# A nanobody against a DUF4428 domain-containing protein

The surface this nanobody covers is made of helices and adjoining loops, where leucine, isoleucine and phenylalanine side chains lie among lysines. It belongs to a DUF4428 domain-containing protein from Eubacteriales.

Target sequence: MSRCVKCGKELNPIDVGLSKKLINRGATEFLCKACLAEKFAVTEALLDEKVRAFRAAGCVLFPPEDKE

Starting nanobody: QVQLVETGGGLVQPGGSLRLSCTASGFNFSDNNMNWVRQAPGKGLEWLSGIYAVLEVPYYADSVKGRFTISRDNAKNTLYLQMNSLQPDDTAVYFCAKPADDTYDLFRTTDGLDYWGQGTQVTVSS

Computed backbone of the complex, before any changes:
């Protein structure tokens, strides 16, 4: 179970994927989406939009959304 | 065979404007963080601005914020730096540069920039 190294929040697969995409593909320590937004001085909404774009482009870090 | 070629430098009067271009080849331009760095005569390297490719967000050093605008045209593989309100202290060789890793997050430093162009001279003099 992975936790944000800054705030301790339990991470979901999107947080891990964003950490690898934005910082280092081989990272073993991760930040949650909120902490990533703060680090890069952007909004979480922008990060959500980028995840949708990466997923649509076939990035393996963000597999296609399930119908649920 | 990464190539970065800067153009658009020259002599301008104080208060003037210039637009620098950096034409890129040998890598996937749209996936790479791109940066502008300058070196004034007898001084070290100064990071000026970068576009973080993954987020498509520009960042600026405090010394140029509000005067310089970074942009890029992915269809032309070209990075731009619009420089307004130029002063003599802006006299330098201007380089475009990129890191080797496309996920590198050090966008406010010259450390970790692995590929550099030849530079273009900008001289601001009355």
């Amino acid at each position: 179970m992975s936790r944000c190294v800054k705030c301790g929040k339990e991470l979901n697969p999107i947080d891990v994927g964003l950490s690898k995409k934005l910082i280092n593909r081989g990272a073993t320590e991760f930040l949650c989406k909120a902490c990533l937004a703060e680090k890069f001085a952007v909004t979480e909404a922008l990060l959500d939009e980028k995840v949708r774009a990466f997923r649509a482009a076939g990035c393996v870090l963000f597999p296609p959304e399930d119908k649920e | 065979q990464v190539q970065l070629v800067e153009t658009g430098g020259g002599l301008v009067q104080p208060g003037g404007s210039l637009r620098l271009s950096c034409t890129a080849s040998g890598f996937n331009f749209s996936d790479n963080n791109m940066n502008w760095v300058r070196q004034a005569p007898g001084k070290g390297l100064e990071w000026l601005s970068g576009i973080y490719a993954v987020l498509e967000v520009p960042y600026y050093a405090d010394s140029v914020k509000g005067r310089f605008t970074i942009s890029r045209d992915n269809a032309k593989n070209t990075l731009y730096l619009q420089m307004n309100s130029l002063q003599p202290d802006d006299t330098a060789v201007y380089f475009c540069a990129k890191p080797a890793d496309d996920t590198y997050d050090l966008f406010r430093t010259t450390d970790g920039l692995d590929y550099w162009g030849q530079g273009t001279q900008v001289t601001v003099s009355s």

Every structure and binding outcome here is a computational estimate, and none has been measured. Residues are numbered sequentially along each chain, not by an antibody scheme. Each design is built on the best one so far, the baseline, and compared with it.

## The binder's CDR2 and CDR3 loops

Which binds the target more strongly, V57A/T103N or the starting baseline? The baseline is predicted to. The design trims a hydrophobic side chain in CDR2 and places an amide in CDR3. Neither molecule can be placed reliably on the target, so contacts cannot tell us why.

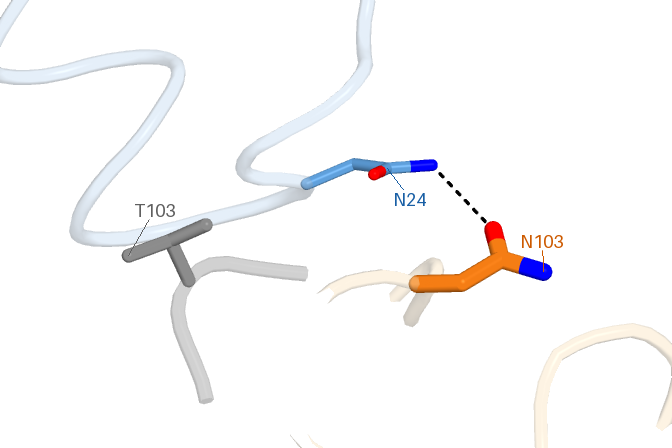
T103N near target Asn24, with the old binder laid onto the new pose, the old side chain gray, the new one orange and the target blue. These views use one predicted model apiece and draw its polar contacts as dashes; some don't hold up in repeat predictions, and the text doesn't count them.

How would Y52D/T103N change engagement with the target? It is expected to weaken it. Binder position 52 trades an aromatic ring for a short acid, which may cost packing surface, though no trustworthy pose confirms this.

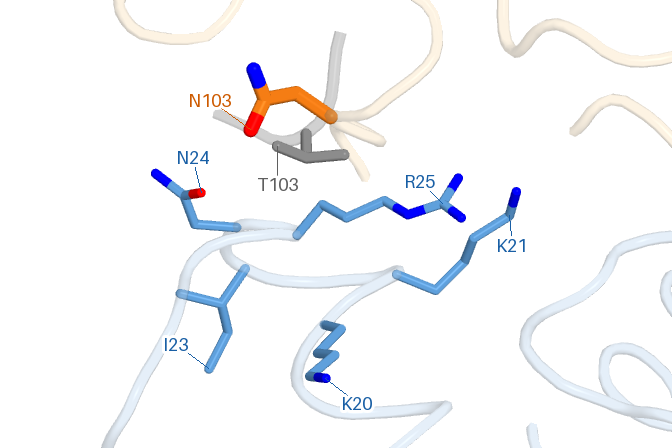
T103N beside target Ile23, Asn24 and Arg25.

Would V54Q/L55I make the binder better? Probably not; it looks worse in the prediction. CDR2 receives a longer, polar side chain and one that branches closer to the backbone, and we cannot separate their effects.

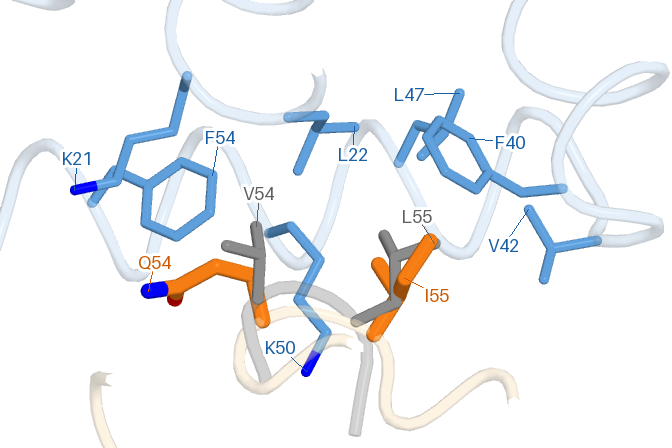
V54Q/L55I with target Lys21, Leu22, Phe40 and Phe54.

Do you suppose L55W/T103E leaves the target more firmly bound? No, less firmly, as modelled. A bulky indole enters CDR2 and a negative charge enters CDR3, but where they sit on the target is uncertain.

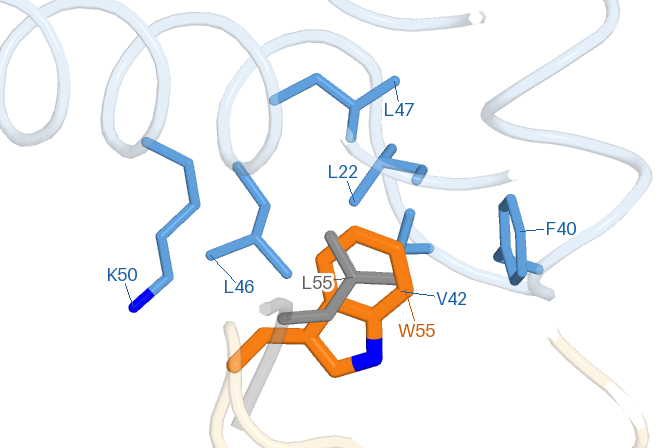
L55W with target Leu22, Phe40, Leu47 and Lys50.

How does E56W/V57I rank against the baseline? The baseline has the stronger predicted binding. Making CDR2 more hydrophobic is evidently not enough, and the binding geometry remains unresolved.

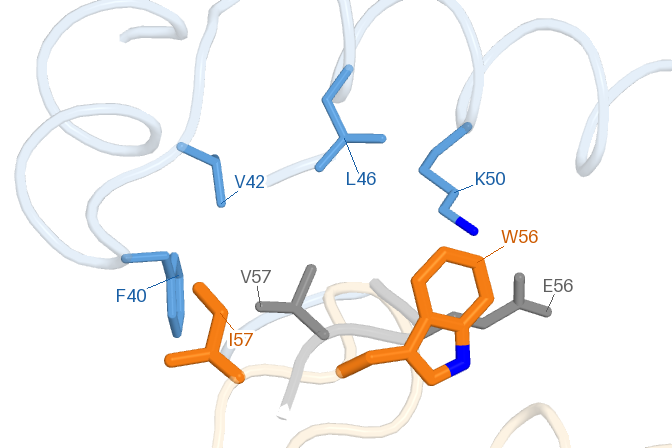
E56W/V57I near target Phe40, Val42, Leu46 and Lys50.

What does Y52M/L55F/E56D do to engagement? Computed engagement is about unchanged, so the start remains the baseline. CDR2 loses a ring at 52, gains one at 55 and shortens its acid at 56. Without a dependable pose, we cannot tell whether these substitutions are neutral or cancel out.

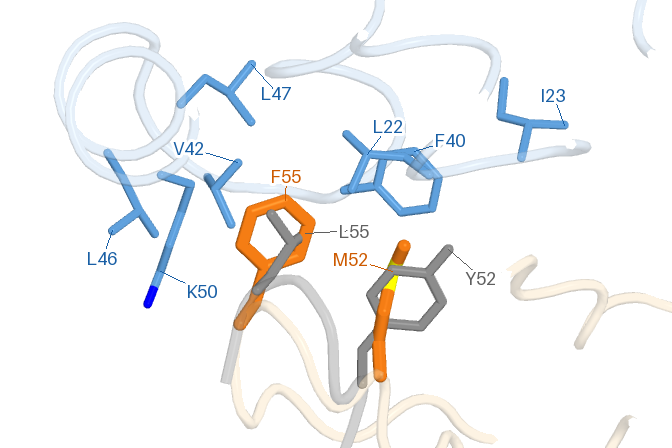
Y52M/L55F with target Leu22, Ile23, Phe40 and Lys50.

## Around target Leu22, Ile23 and Asn24

Would Y52H/E56D/D105G improve the binder? Probably, yes: it is predicted to bind better and becomes the baseline. We now have a credible pose. Binder His52 hydrogen-bonds to the backbone of target Leu22 and rests against Leu22 and Phe40, while binder Gly105 bonds backbone to backbone with target Ile23. Binder Asp56 makes no lasting contact. Histidine's compact, polar ring plausibly suits a spot where exposed backbone borders hydrophobic side chains, although the gain belongs to the substitutions as a set.

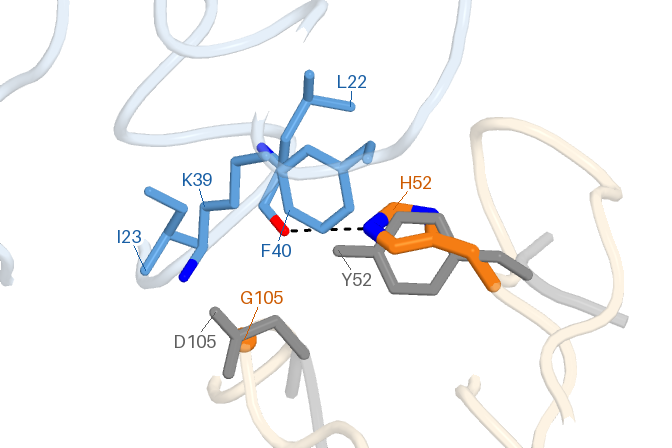
Y52H/D105G with target Leu22, Ile23, Lys39 and Phe40.

Is the target held more firmly after T103N/G105D? Yes, the prediction says so, and both substitutions carry forward. The restored binder Asp105 keeps the backbone bond to target Ile23, packs against that residue and forms a salt bridge with target Lys39. Binder Asn103, like the threonine before it, only grazes the target, and the backbone of binder Asp102 gains a hydrogen bond to target Asn24. Charge pairing is a likely contributor, which suggests that the previous design may have improved despite its glycine.

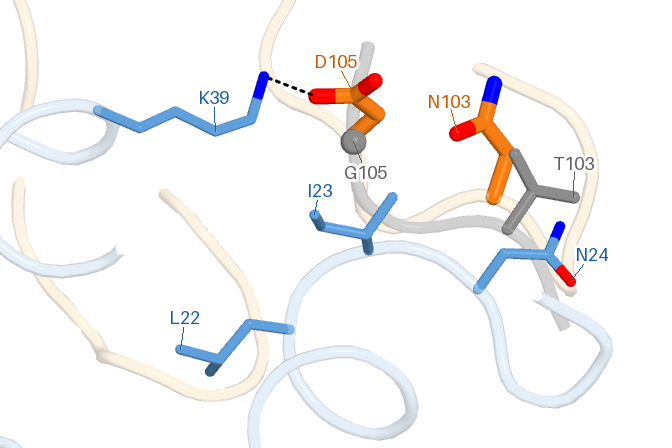
T103N/G105D with target Ile23, Asn24 and Lys39.

Which is the stronger binder, H52V/D102Y or the baseline? The baseline, by a wide predicted margin. Binder Val52 still meets target Phe40 but neither bonds to nor packs against Leu22. Binder Tyr102 leans on target Asn24 in place of the earlier hydrogen bond. Binder Val54 gains contact with target Lys21, while binder Asp105 stops packing against target Ile23. The new packing seems a poor exchange for the lost bonds.

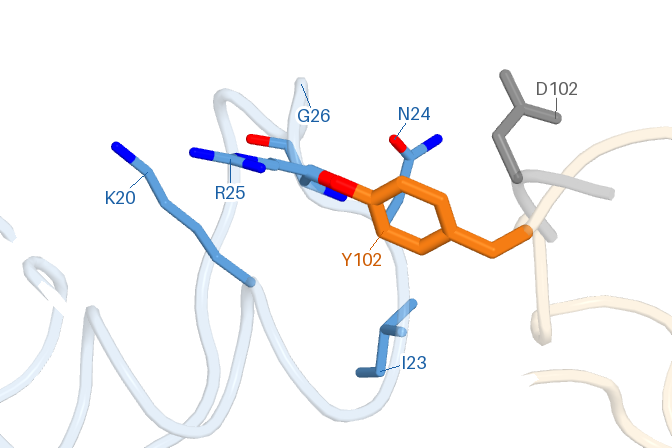
D102Y near target Lys20, Asn24 and Arg25.

## CDR2 and target Phe40

How would V54T/Y59P alter engagement? It weakens it greatly in the model, and no reliable pose remains. In the baseline, binder Val54 lies against target Leu22 and Phe54, and binder Tyr59 packs against target Phe40 and hydrogen-bonds to its backbone. Threonine brings a hydroxyl to a nonpolar contact, and proline removes the aromatic ring and constrains the chain. Either could be responsible.

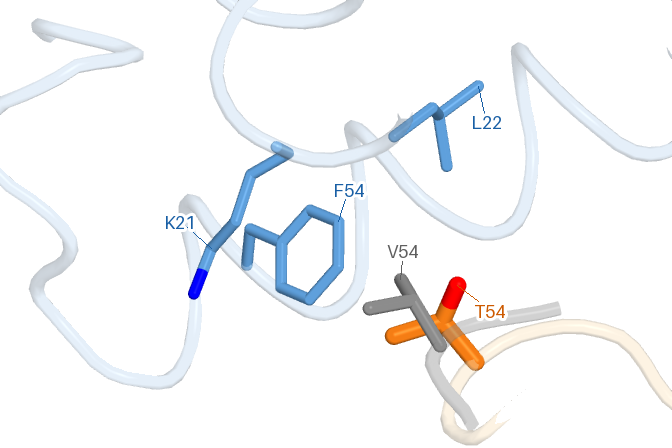
V54T with target Lys21, Leu22 and Phe54, the variant laid onto the earlier design's pose.

Does Y59D/Y104F give us a better binder? Probably not; it is computed to be far worse. Binder Asp59 loses tyrosine's hold on target Phe40 and finds no steady partner. Binder Phe104 preserves the packing and backbone bond with target Ile23 and adds contact with Leu22, so suspicion falls mainly on position 59.

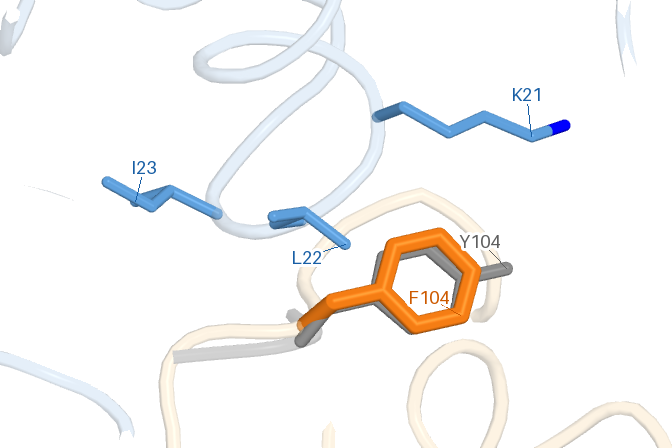
Y104F with target Lys21, Leu22 and Ile23.

Would you expect a firmer hold from Y59V/R108A? The predicted hold is less firm. Binder Val59 touches target Ala41 instead of packing and bonding with Phe40. Binder Arg108 only brushes target Lys39 and Ala41, so alanine has little direct contact to lose. The bond from binder Asp102 to target Asn24 also disappears, but the missing tyrosine is again a reasonable suspect.

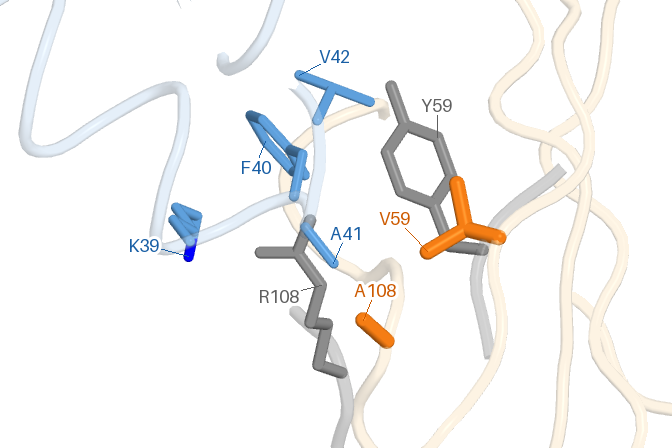
Y59V/R108A with target Lys39, Phe40 and Ala41, the old binder laid onto the new pose.

Where does H52L/V57I rank beside the baseline? Far below it in predicted strength. Binder Leu52 keeps target Phe40 but loses Leu22, and binder position 57 shifts from target Val42 to Leu46. Binder Leu55 gains packing against target Leu47 and Lys50. Meanwhile CDR3 loosens: its Asp102 and Tyr104 lose their bonds to target Asn24 and Ile23, respectively, and its Asp105 no longer packs against Ile23. Substitutions in one loop can apparently unsettle another.

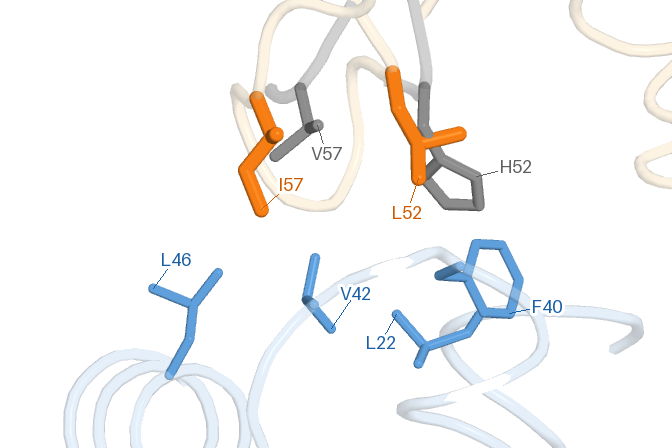
H52L/V57I with target Leu22, Phe40, Val42 and Leu46.

What happens to engagement with H52Y/Y59D? It is predicted to fall sharply, and the binder's placement becomes uncertain. The side chains that bond to the backbone of target Leu22 and Phe40 are replaced together. Tyrosine may be too long for histidine's place, and aspartate too short and polar for tyrosine's.

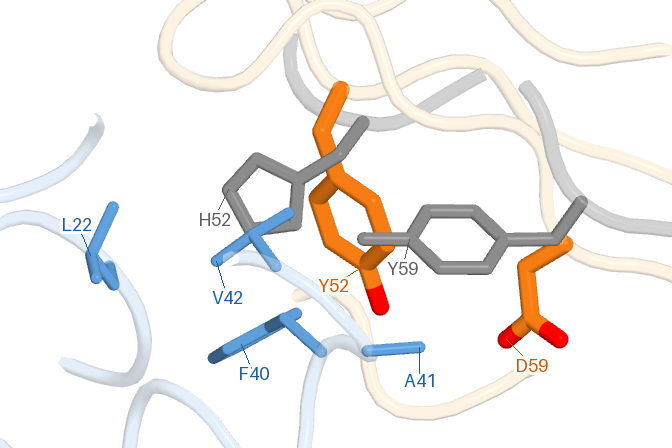
H52Y/Y59D with target Leu22, Phe40 and Ala41.

## Target Lys21 to Arg25 and the neighboring helices

Would V54A/D102G make a better binder? Probably, yes; predicted binding improves, and this becomes the baseline. Binder Ala54 keeps contact with target Phe54 and exchanges target Leu22 for Lys21. Binder Gly102 bonds backbone to backbone with target Arg25, replacing the bond to Asn24, and binder Tyr104 gains packing against target Lys21. Smaller side chains may let the loops settle more comfortably, though neither substitution is tested alone.

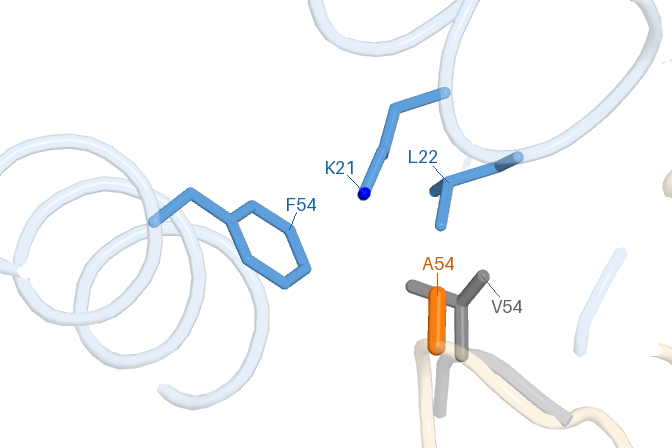
V54A with target Lys21, Leu22 and Phe54.

Do you think G102S/D105I grips the target more firmly? No, less firmly, by the calculation. Neither new residue keeps a stable contact. Gone are the backbone bonds to target Arg25 and Ile23, the salt bridge to target Lys39, and binder Tyr104's packing against target Lys21. Isoleucine might look a natural partner for target Ile23, yet it loses even the packing that aspartate provides.

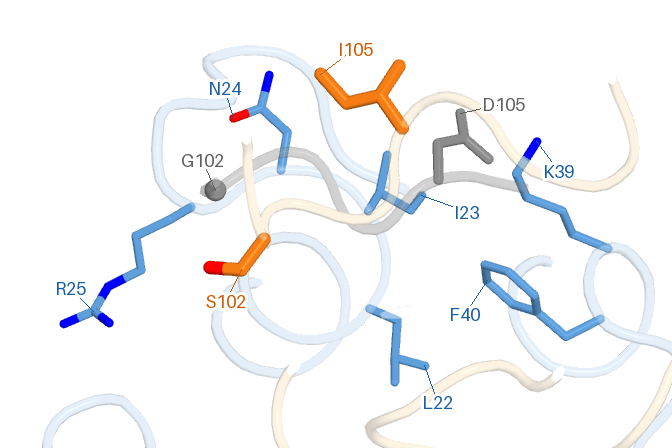
G102S/D105I with target Ile23, Arg25 and Lys39.

Between L55W/D105A and the baseline, which binds more strongly? The baseline is predicted to be much stronger, and the design has no convincing pose. Binder Leu55 nestles against target Leu22 and Phe40, with its backbone bonded to target Lys50. Tryptophan may crowd that site, while alanine at binder position 105 cannot pair with the charge of target Lys39.

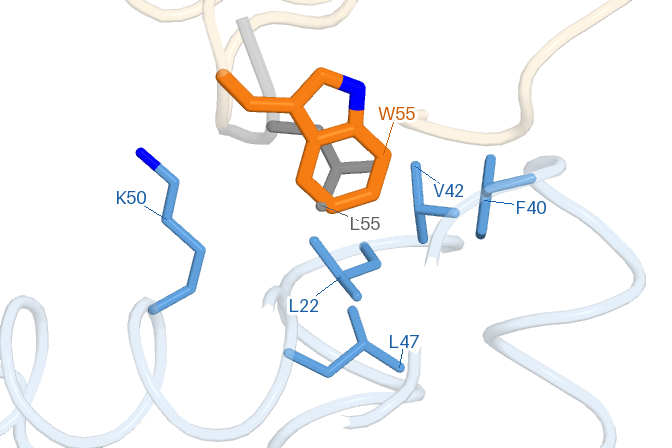
L55W with target Leu22, Phe40, Leu47 and Lys50.

How does engagement respond to Y59W/G102D? Modelled engagement is far weaker. Binder Trp59 still lies against target Phe40 but lacks the hydrogen bond to its backbone. Binder Asp102 keeps the backbone bond with target Arg25 and adds one to Asn24. Tyrosine's hydroxyl may therefore matter, though the contacts hardly explain so large a drop.

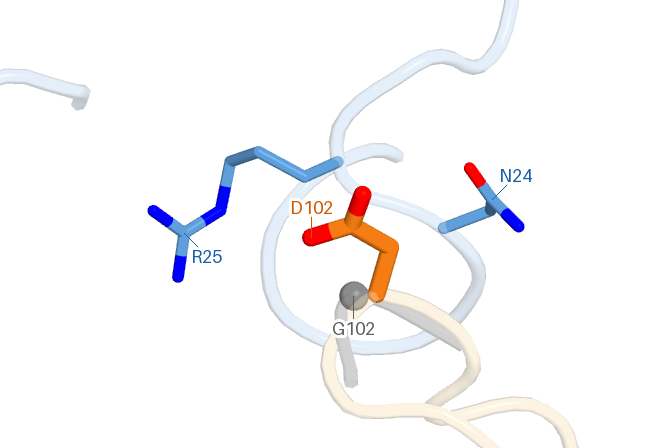
G102D with target Asn24 and Arg25.

Is H52V/L55F an improvement? Probably not; it is predicted to be far worse and cannot be placed with confidence. Both substitutions replace binder residues that rest on target Leu22 and Phe40. Valine cannot supply histidine's side-chain hydrogen bond, and phenylalanine may fit this pose less well than leucine.

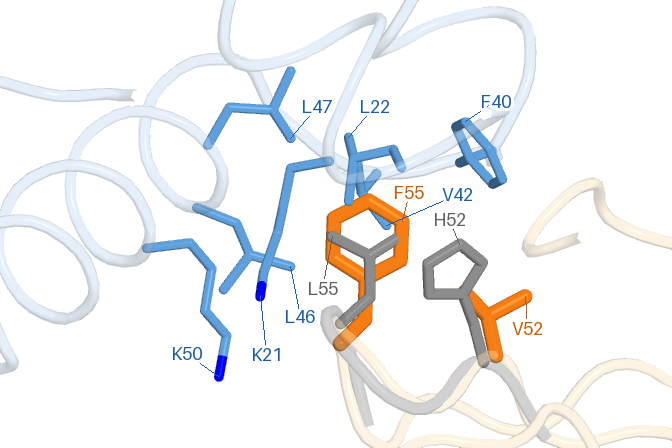
H52V/L55F with target Leu22, Phe40, Leu47 and Lys50.

## The whole interface

The best design overall is the one made by V54A/D102G, which differs from the start by Y52H/V54A/E56D/D102G/T103N. It is predicted to bind far better than the start, and its interface is modelled with moderate confidence.

Its sequence: QVQLVETGGGLVQPGGSLRLSCTASGFNFSDNNMNWVRQAPGKGLEWLSGIHAALDVPYYADSVKGRFTISRDNAKNTLYLQMNSLQPDDTAVYFCAKPADGNYDLFRTTDGLDYWGQGTQVTVSS

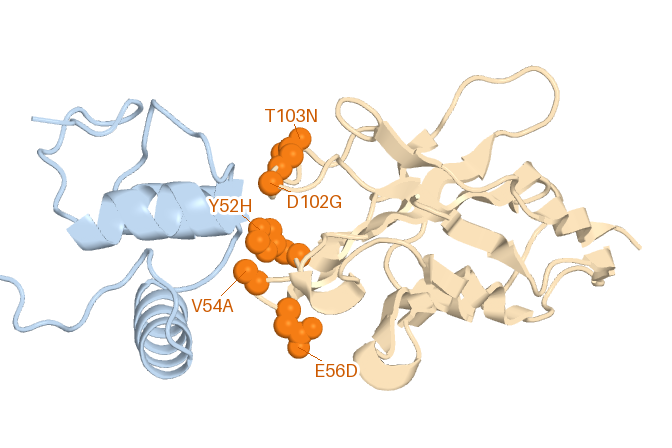
The final complex, with the target pale blue, the binder pale orange and side chains that differ from the start as orange spheres.

So what does this target want from a binder? Because the substitutions come in groups, any preference at a single position is an inference.

In CDR2, the predictions favor rings that both pack and hydrogen-bond to the target's backbone: binder His52 at target Leu22, and binder Tyr59 at target Phe40. Between them, they favor modest nonpolar side chains, with binder Ala54 against target Lys21 and Phe54, and binder Leu55 against target Leu22 and Phe40.

In CDR3, they favor backbone pairing, from binder Gly102 to target Arg25 and from binder Tyr104 and Asp105 to target Ile23. The aromatic residue at binder position 104 packs along target Lys21, Leu22, Ile23 and Arg25, and the acid at binder position 105 meets target Lys39.

Once this pose is in place, the predictions argue against replacing binder His52 or Tyr59, even with another aromatic residue, against enlarging binder Leu55, and against trading binder Asp105 for alanine or isoleucine. They favor hydrophobic contact when it leaves the hydrogen bonds to the target's backbone intact.